# Fitting an antibody to the ribosomal protein mL67

A lysine in a loop of the target meets both chains of the starting antibody, through a salt bridge, backbone hydrogen bonds and packing against tyrosines. The target is large ribosomal subunit protein mL67 (mhr1) of Schizosaccharomyces pombe, and the binder is an antibody Fv. Every structure and binding outcome here is a computer prediction, not a measurement.

Target: MLEKNKYLYIFRHIQTNQVLLSQGNVLKKTALFQLPYPLQKPVAPNGMRPAKLRKDHWVPLLKVEFPNESMFQSVFMQLLNYRKYRSVQPLTSDLLKLPIPVRRRKIMRQEVPNTIADLADILNKEKFPENSVRLQLSDKSDSEYADWPPSVQIDSEEIKLSRGFREKTTVDEAR

Starting design: VH: QVQLVQSGSELKKPGASVKVSCKASGYTFRNYGMNWVRQAPGQGLEWMGWINTVSGFPTYAQGFTGRFVFSLDTSVSTAYLQISSLKAEDTAVYYCARGPYLSYFKYWGQGTLVTVSS VL: DIQLTQSPSFLSASVGDRVTITCRASQDISSYLAWYQQKPGKAPKLLIYDAIHLESGVPSRFSGSGSGTEFTLTISSLQPEDFATYYCQQDYNFPTFGGGTKVEIK

Computed backbone of the complex, before any changes:
């Protein structure tokens, strides 16, 4: 039995431009653990409860198609680690001088370009076969945040659904 | 060939500690987190939490935020569950399990029976 | 926590019967539901993931359906080796399991 292709789905918050990584085309509530602040406080080694997920606030940013689960898992876990690493770095003195609401907005505005750059960095280092990874964006100009390796084929068609990921089916196209 | 091999059964008295091991093989250990699942005798399955195998950061389900500690030894691809101050109600089979990030569990260890009795 | 209610808790059926087990979630979990089979003294075995996807190596007589709050596992023609307890599990939030359905074969 052939292994099914695996997809990485990345969502963007409509107001803050925060980013969530997803294994499915519908966000899980546990995705909120990816947010560095202020939505939740980790309780380590104790338990942690995610905040409420407002699904109507998250829209597609990009989708990546991998040929197998192993490639997907490697990239997904590395992206999560990049985000965690960034979240625990000391703030610069310039950021610390800002009022907290202003500082947070400035950091959040960088999540889209940072995530796209992180993805490309991982894909450049992984040495995947040429054209083995298909990238589709909601806004193709966002590809300009990074240099993409030969392994990545950027789809000419943008994601058009404003509230989620949906691929057209043969039935839909036949109407 | 993904395998999760757990340490043998344990018989303990109340107040003691136990450390269950789960040695992983057949895959890249850092690509998947490790989950712990409890099953008391005659009961259903209960997710205890998971540990990120890259960062070593544990997440515990509600009800497991105290006497239960997850840890790793990445040099030997092994995850650990330590239970301190054992109580009779800790008598159960403890499984390690692996799947996609916070998802379903495709691979399971064989289980470790921990029995706590006076 | 998301509660999963399985029904029936217990059923007895003959070889060849069509068996249906239901799992109801306390809230919408999209399609984030898995089904497991567990035999006495053994670890659970994944049958179905994401509500409808058959795991590799699982016989085609097993199928899953549903989304949102109502899900079913169907065994189209019950076999002697299907004697087991079946569990559903959601992963929309931190994993929780249903209470199980014990299937006895006459």
């Amino acid at each position: 039995m052939l292994e099914k292709n695996k997809y990485l789905y990345i969502f963007r918050h409509i107001q803050t431009n925060q980013v969530l990584l997803s294994q499915g085309n519908v966000l899980k509530k546990t995705a909120l653990f990816q947010l560095p602040y202020p939505l939740q406080k980790p309780v380590a080694p104790n338990g942690m409860r995610p905040a409420k997920l407002r699904k109507d606030h998250w829209v597609p940013l990009l989708k990546v198609e991998f040929p197998n689960e192993s490639m997907f898992q490697s990239v997904f876990m590395q992206l999560l680690n990049y985000r965690k690493y960034r979240s625990v770095q000391p703030l610069t003195s310039d950021l610390l001088k800002l009022p907290i609401p202003v500082r947070r907005r400035k950091i959040m505005r960088q999540e889209v370009p940072n995530t796209i750059a992180d993805l490309a960095d991982i894909l450049n280092k992984e040495k995947f076969p040429e054209n083995s990874v298909r990238l589709q964006l909601s806004d193709k100009s966002d590809s300009e945040y990074a240099d993409w390796p030969p392994s990545v084929q950027i789809d000419s068609e943008e994601i058009k659904l404003s509230r989620g990921f949906r691929e057209k089916t043969t039935v839909d196209e036949a109407r | 060939q993904v395998q999760l091999v757990q340490s043998g059964s344990e018989l303990k008295k109340p107040g003691a500690s136990v450390k269950v091991s789960c040695k992983a093989s057949g895959y890249t250990f850092r690509n998947y987190g490790m989950n712990w699942v409890r099953q008391a005798p005659g009961q259903g399955l209960e997710w205890m939490g998971w540990i990120n195998t890259v960062s070593g950061f544990p997440t515990y389900a509600q009800g497991f935020t105290g006497r239960f500690v997850f840890s790793l030894d990445t040099s030997v691809s092994t995850a650990y569950l330590q239970i301190s101050s054992l109580k009779a109600e800790d008598t159960a089979v403890y499984y390690c399990a692996r799947g996609p990030y916070l998802s379903y569990f495709k691979y399971w260890g064989q289980g470790t029976l921990v029995t706590v009795s006076s | 926590d998301i509660q999963l209610t399985q029904s029936p808790s217990f059923l007895s059926a003959s070889v060849g019967d069509r068996v249906t087990i239901t799992c109801r979630a306390s809230q919408d979990i999209s399609s984030y539901l898995a089904w497991y089979q567990q035999k006495p003294g053994k670890a659970p075995k994944l049958l179905i993931y994401d509500a409808i996807h058959l795991e590799s190596g699982v016989p085609s007589r097993f199928s899953g359906s549903g989304s949102g709050t109502e899900f079913t596992l169907t065994i189209s023609s019950l076999q002697p080796e299907d004697f087991a307890t079946y569990y559903c599990q959601q992963d929309y939030n931190f994993p929780t399991f249903g209470g199980g359905t014990k299937v006895e074969i006459k």

Binder residues are marked HC (heavy chain) or LC (light chain), and unmarked residues, such as that lysine, K28, are the target's. Numbering is sequential along each chain.

## Trial 1

Q: In CDR-L3, LC Y92 rests against K28, K29 and K55, and LC N93 against K29. What follows from LC Y92W with LC N93E?

A: Predicted binding hardly changes, so the start remains the current lead. The glutamate forms a salt bridge with K29, but the tryptophan lacks the K55 contact and the pose shifts. Gains and losses may cancel.

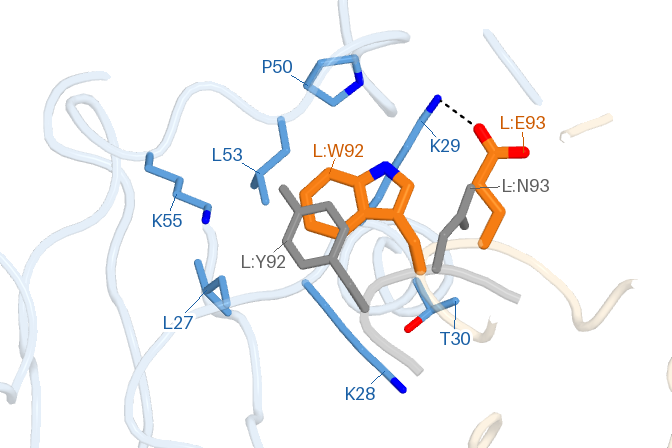
LC Y92W and LC N93E near K28, K29 and K55, with old side chains gray, new ones orange and target residues blue. These views use one predicted model apiece and draw its polar contacts as dashes; a bond that most other predictions lack is treated as absent in the text.

## Trial 2

Q: LC N93 leans on K29. What does LC N93T do alone?

A: The swap is predicted to be harmless, but it is not kept. Threonine also lies against K29, suggesting that either small polar side chain serves.

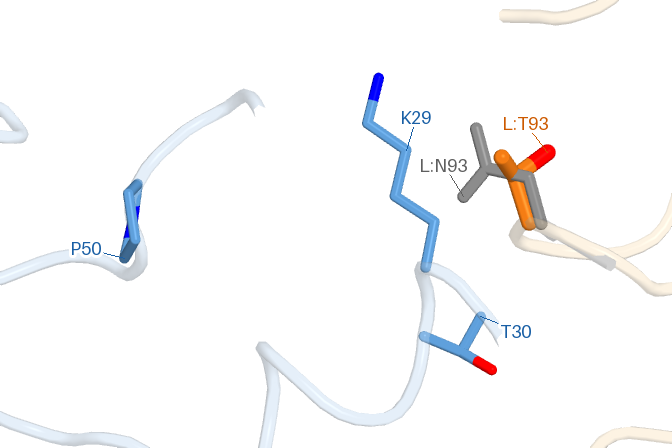
LC N93T beside K29, T30 and P50.

## Trial 3

Q: LC Y92 touches K28, K29 and K55, while LC F94 touches T30 and F33. How do LC Y92L and LC F94V fare?

A: The pair is predicted to weaken binding greatly and is dropped. No reliable pose emerges. Smaller aliphatic groups may fail to cover what the rings covered, though neither swap can be blamed individually.

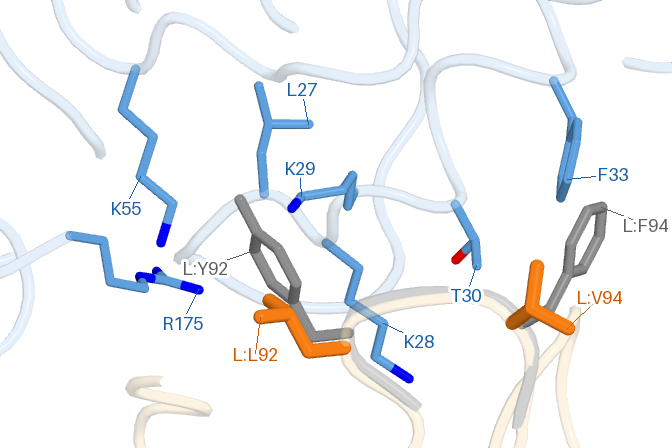
LC Y92L and LC F94V with K28, K29, T30 and F33.

## Trial 4

Q: LC I52, in CDR-L2, has no stable target contact, and LC N93 adjoins K29. What about LC I52S with LC N93D?

A: This variant is predicted to bind slightly more tightly and becomes the current lead. The aspartate forms salt bridges with K29 and R49, while the serine finds no steady partner. Charge pairing is the likelier explanation, although the swaps are not tested separately.

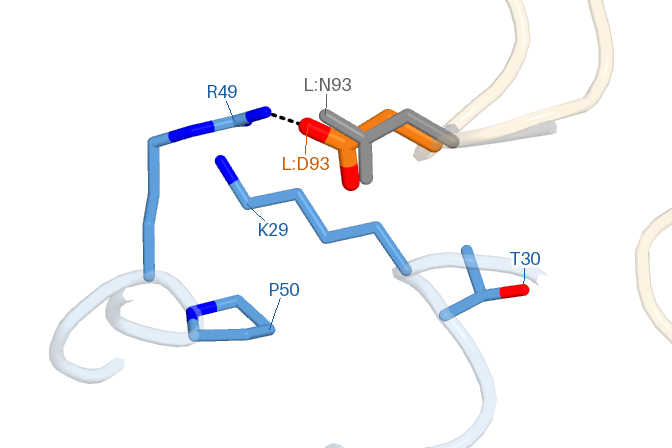
LC N93D with K29, T30 and R49.

## Trial 5

Q: HC G33, in CDR-H1, grazes M77, and HC F57, in CDR-H2, grazes K84. What comes of HC G33Y with HC F57V?

A: Binding is predicted to stay about level, and neither swap is kept. The tyrosine settles against M77 and the valine brushes N46, but HC N31 loses its packing on Q73 and S74, perhaps offsetting the gain.

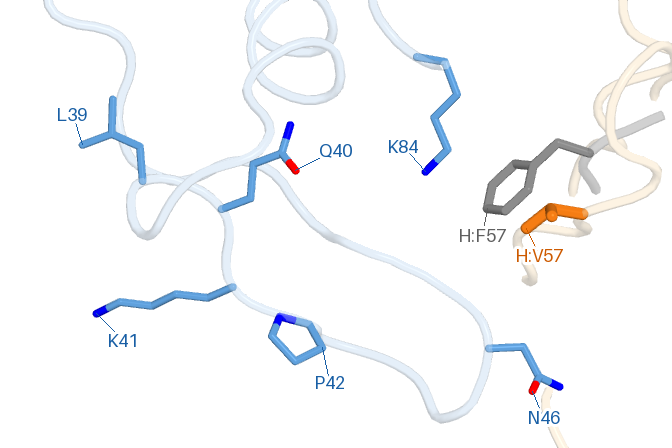
HC F57V with P42, N46 and K84.

## Trial 6

Q: HC N31, in CDR-H1, hydrogen-bonds to S70 and touches Q73 and S74, while LC H53, in CDR-L2, just reaches K4. How do HC N31I and LC H53Q compare?

A: They are predicted to be harmless, and the current lead stands. Isoleucine keeps the packing but cannot hydrogen-bond through its side chain, whereas glutamine bonds to K4. This looks like an even trade.

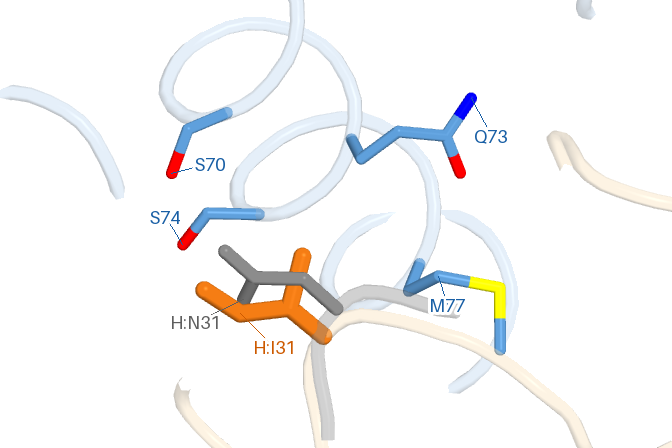
HC N31I beside S70, Q73 and S74.

## Trial 7

Q: HC S103, in CDR-H3, hydrogen-bonds to K28, and LC H53 skims K4. What happens with HC S103H and LC H53K?

A: The variant is predicted to bind far more weakly and is set aside. There is no dependable pose to explain why. One possibility is that histidine is too bulky for the serine's place beside K28.

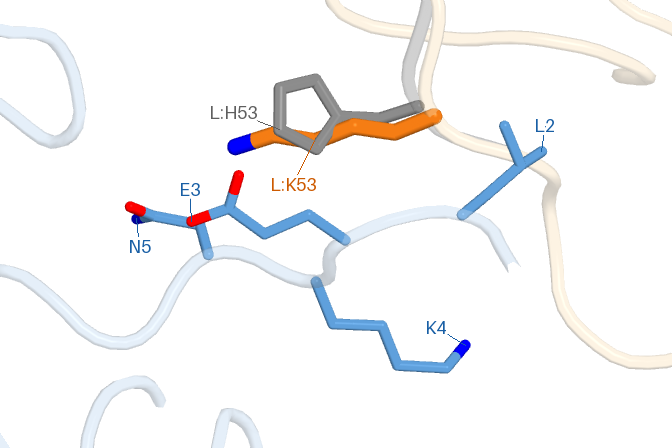
LC H53K near L2, E3 and K4, with the old binder overlaid on the new pose.

## Trial 8

Q: HC K106, in CDR-H3, has no steady target partner, and LC H53 lies at the edge of K4. Where do HC K106D and LC H53R take us?

A: They are predicted to strengthen binding, and both enter the current lead. The aspartate and the existing LC E55 now form salt bridges with K4, while the arginine brushes L2 and E3. HC Y32 also gains a hydrogen bond to E69. Reversing the charge plausibly makes a better home for K4, though the arginine may contribute too.

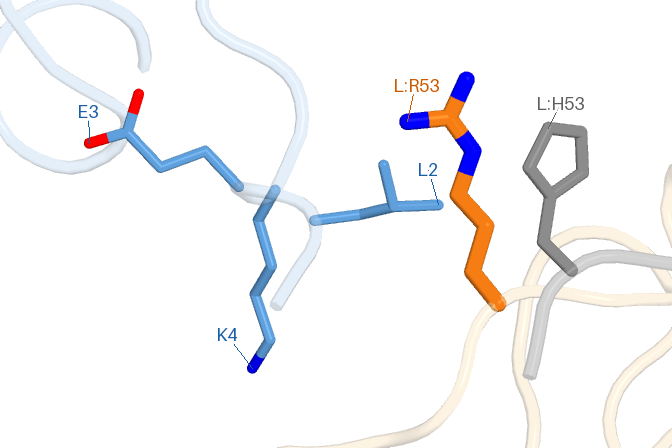
LC H53R beside L2, E3 and K4.

## Trial 9

Q: HC Y101, in CDR-H3, lies against F76 and L80, LC D91 pairs with K28, and LC F94 covers T30 and F33. What is the effect of HC Y101Q, LC D91Y and LC F94D?

A: Together they are predicted to be very harmful, and none is kept. The pose shifts. The glutamine makes backbone hydrogen bonds to Q23 and K28, and the new aspartate pairs with R49, but the K28 salt bridge and the packing of both original rings disappear. The polar gains probably cannot repay those losses.

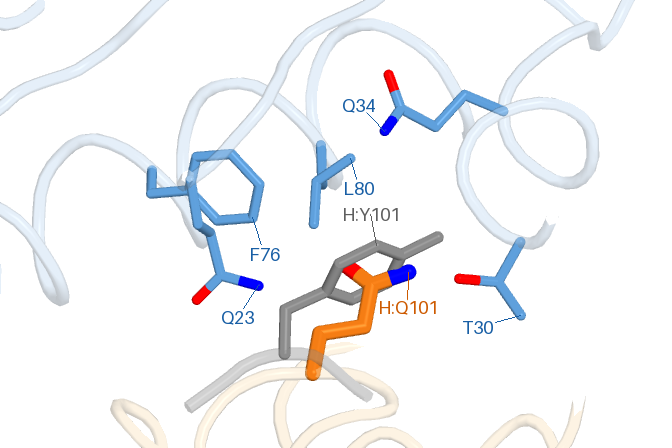
HC Y101Q with Q23, F76 and L80.

## Trial 10

Q: HC F57 now rests on K84, HC P100 lightly touches Q23, E69 and Q73, and LC E55 pairs with K4. What do HC F57D, HC P100H and LC E55Q bring?

A: Much weaker binding is predicted, so the current lead holds. No trustworthy pose is found. Removing proline's restraint on CDR-H3, or the negative charge beside K4, could be responsible.

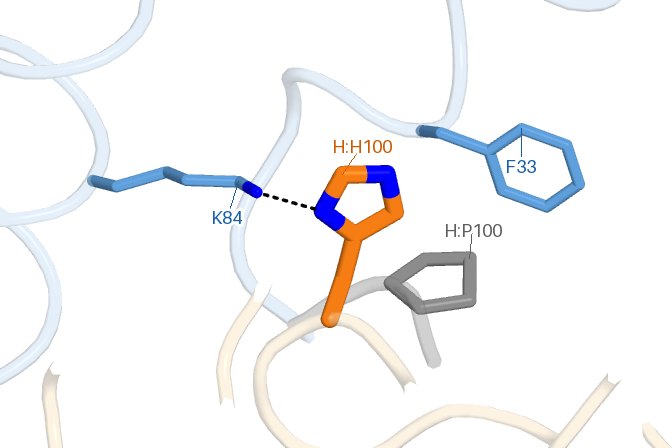
HC P100H with F33 and K84, the old binder overlaid on the new pose.

## Trial 11

Q: LC R53 makes only glancing contact with L2 and E3. How does LC R53D fare?

A: This single swap is predicted to weaken binding sharply and is discarded. Without a reliable pose the cause is uncertain, but aspartate may be repelled by E3. That would fit the tolerance of histidine, glutamine and arginine here, and would point to HC S103H in trial 7.

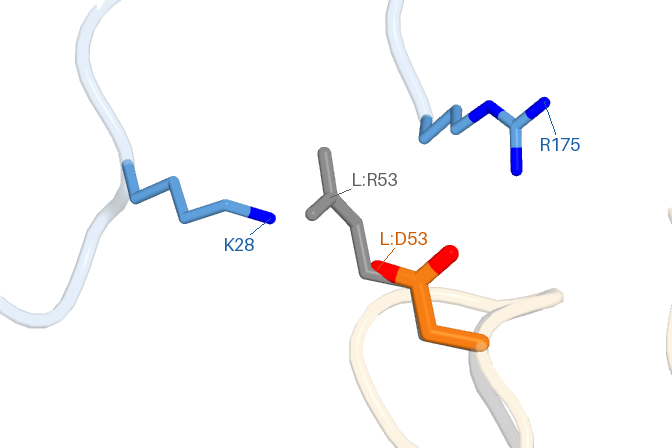
LC R53D with K28 and R175, the old binder overlaid on the new pose.

## Trial 12

Q: HC F57 contacts K84, HC P100 skirts Q23, E69 and Q73, and LC D91 holds K28. What results from HC F57N, HC P100H and LC D91Y?

A: The design is predicted to bind far more weakly and is not carried forward. Histidine hydrogen-bonds to E69 and Q73, but asparagine finds no steady contact and tyrosine scarcely reaches K28. The lost salt bridge is a suspect shared with trial 9, and the lost proline one shared with trial 10.

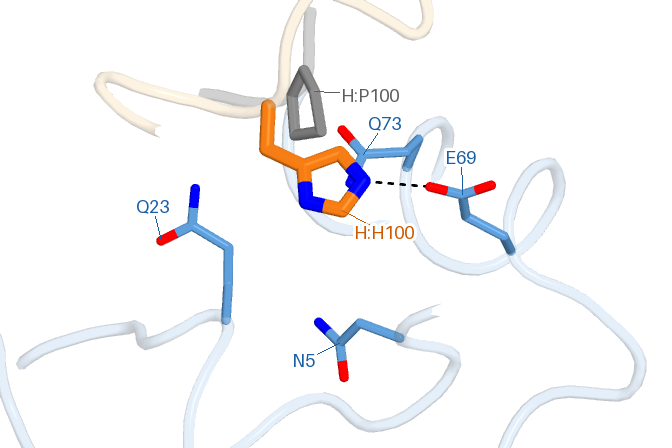
HC P100H among Q23, E69 and Q73.

## Trial 13

Q: HC N31 contacts S70, Q73 and S74. In CDR-H2, HC V54 meets M77 and N81, and HC F57 meets K84. What about HC N31S, HC V54Y and HC F57D?

A: The trio is predicted to be helpful and joins the current lead. Serine keeps only Q73, tyrosine spans M77, Q78 and N81, and aspartate forms a salt bridge with K84. Wider coverage of this helix and charge pairing may both contribute. HC F57D therefore seems unlikely to explain trial 10 by itself.

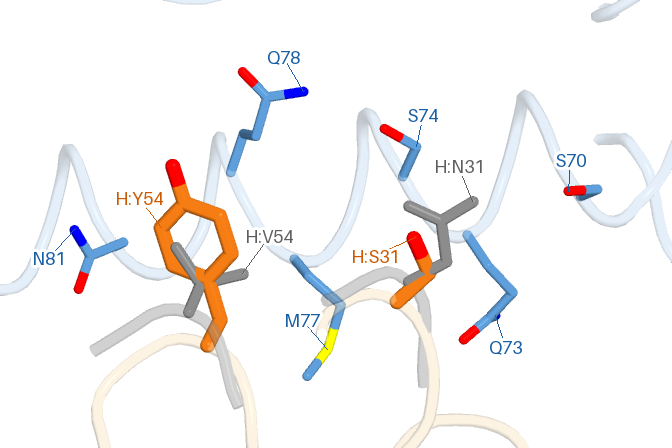
HC N31S and HC V54Y along Q73, M77, Q78 and N81.

## Trial 14

Q: LC Y92 still lies against K28, K29 and K55, and LC F94 against T30 and F33. What do LC Y92I and LC F94E do?

A: They are predicted to weaken binding greatly, and the current lead stays. Isoleucine bonds to the target's backbone through its own but packs against K28 alone, and glutamate touches only F33. As in trial 3, at least one of the two rings appears important.

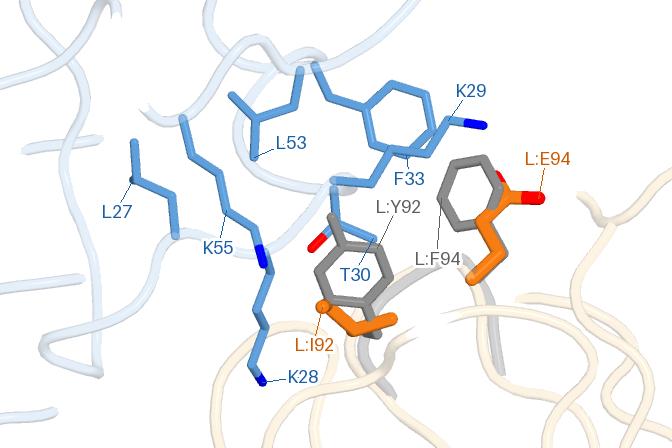
LC Y92I and LC F94E with K28, K29, T30 and F33.

## What the predictions favor

The best design is that of trial 13, predicted to bind far more tightly than the start. It carries HC N31S, HC V54Y, HC F57D, HC K106D, LC I52S, LC H53R and LC N93D.

Final design: VH: QVQLVQSGSELKKPGASVKVSCKASGYTFRSYGMNWVRQAPGQGLEWMGWINTYSGDPTYAQGFTGRFVFSLDTSVSTAYLQISSLKAEDTAVYYCARGPYLSYFDYWGQGTLVTVSS VL: DIQLTQSPSFLSASVGDRVTITCRASQDISSYLAWYQQKPGKAPKLLIYDASRLESGVPSRFSGSGSGTEFTLTISSLQPEDFATYYCQQDYDFPTFGGGTKVEIK

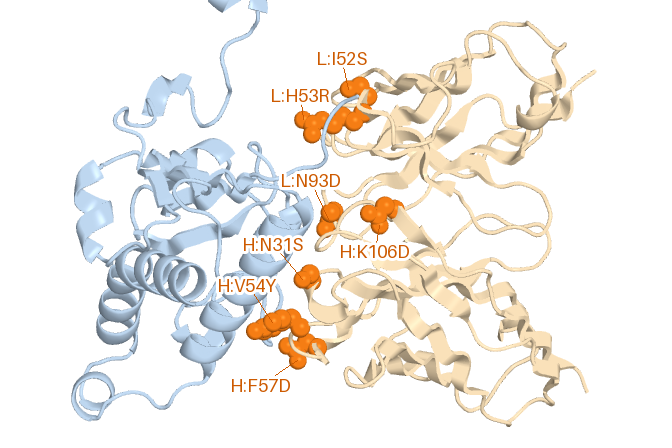
The final complex, with the target pale blue, the binder pale orange and side chains that differ from the start as orange spheres.

The predictions favor acidic side chains facing the target's basic ones: LC D91 at K28, LC D93 at K29 and R49, HC D106 and LC E55 at K4, and HC D57 at K84. They also favor aromatic rings for packing: HC Y101 on F76, M77 and L80, HC Y54 along the same helix, LC Y92 against the lysines around K28, and LC F94 on T30 and F33.

Negative charge is not favored everywhere, and aspartate at LC position 53, near E3, is the clearest thing to avoid. With less certainty, because these swaps come in groups, the predictions also argue against stripping the rings from CDR-L3 or CDR-H3, giving up the salt bridge to K28, and replacing HC P100 or HC S103 with histidine.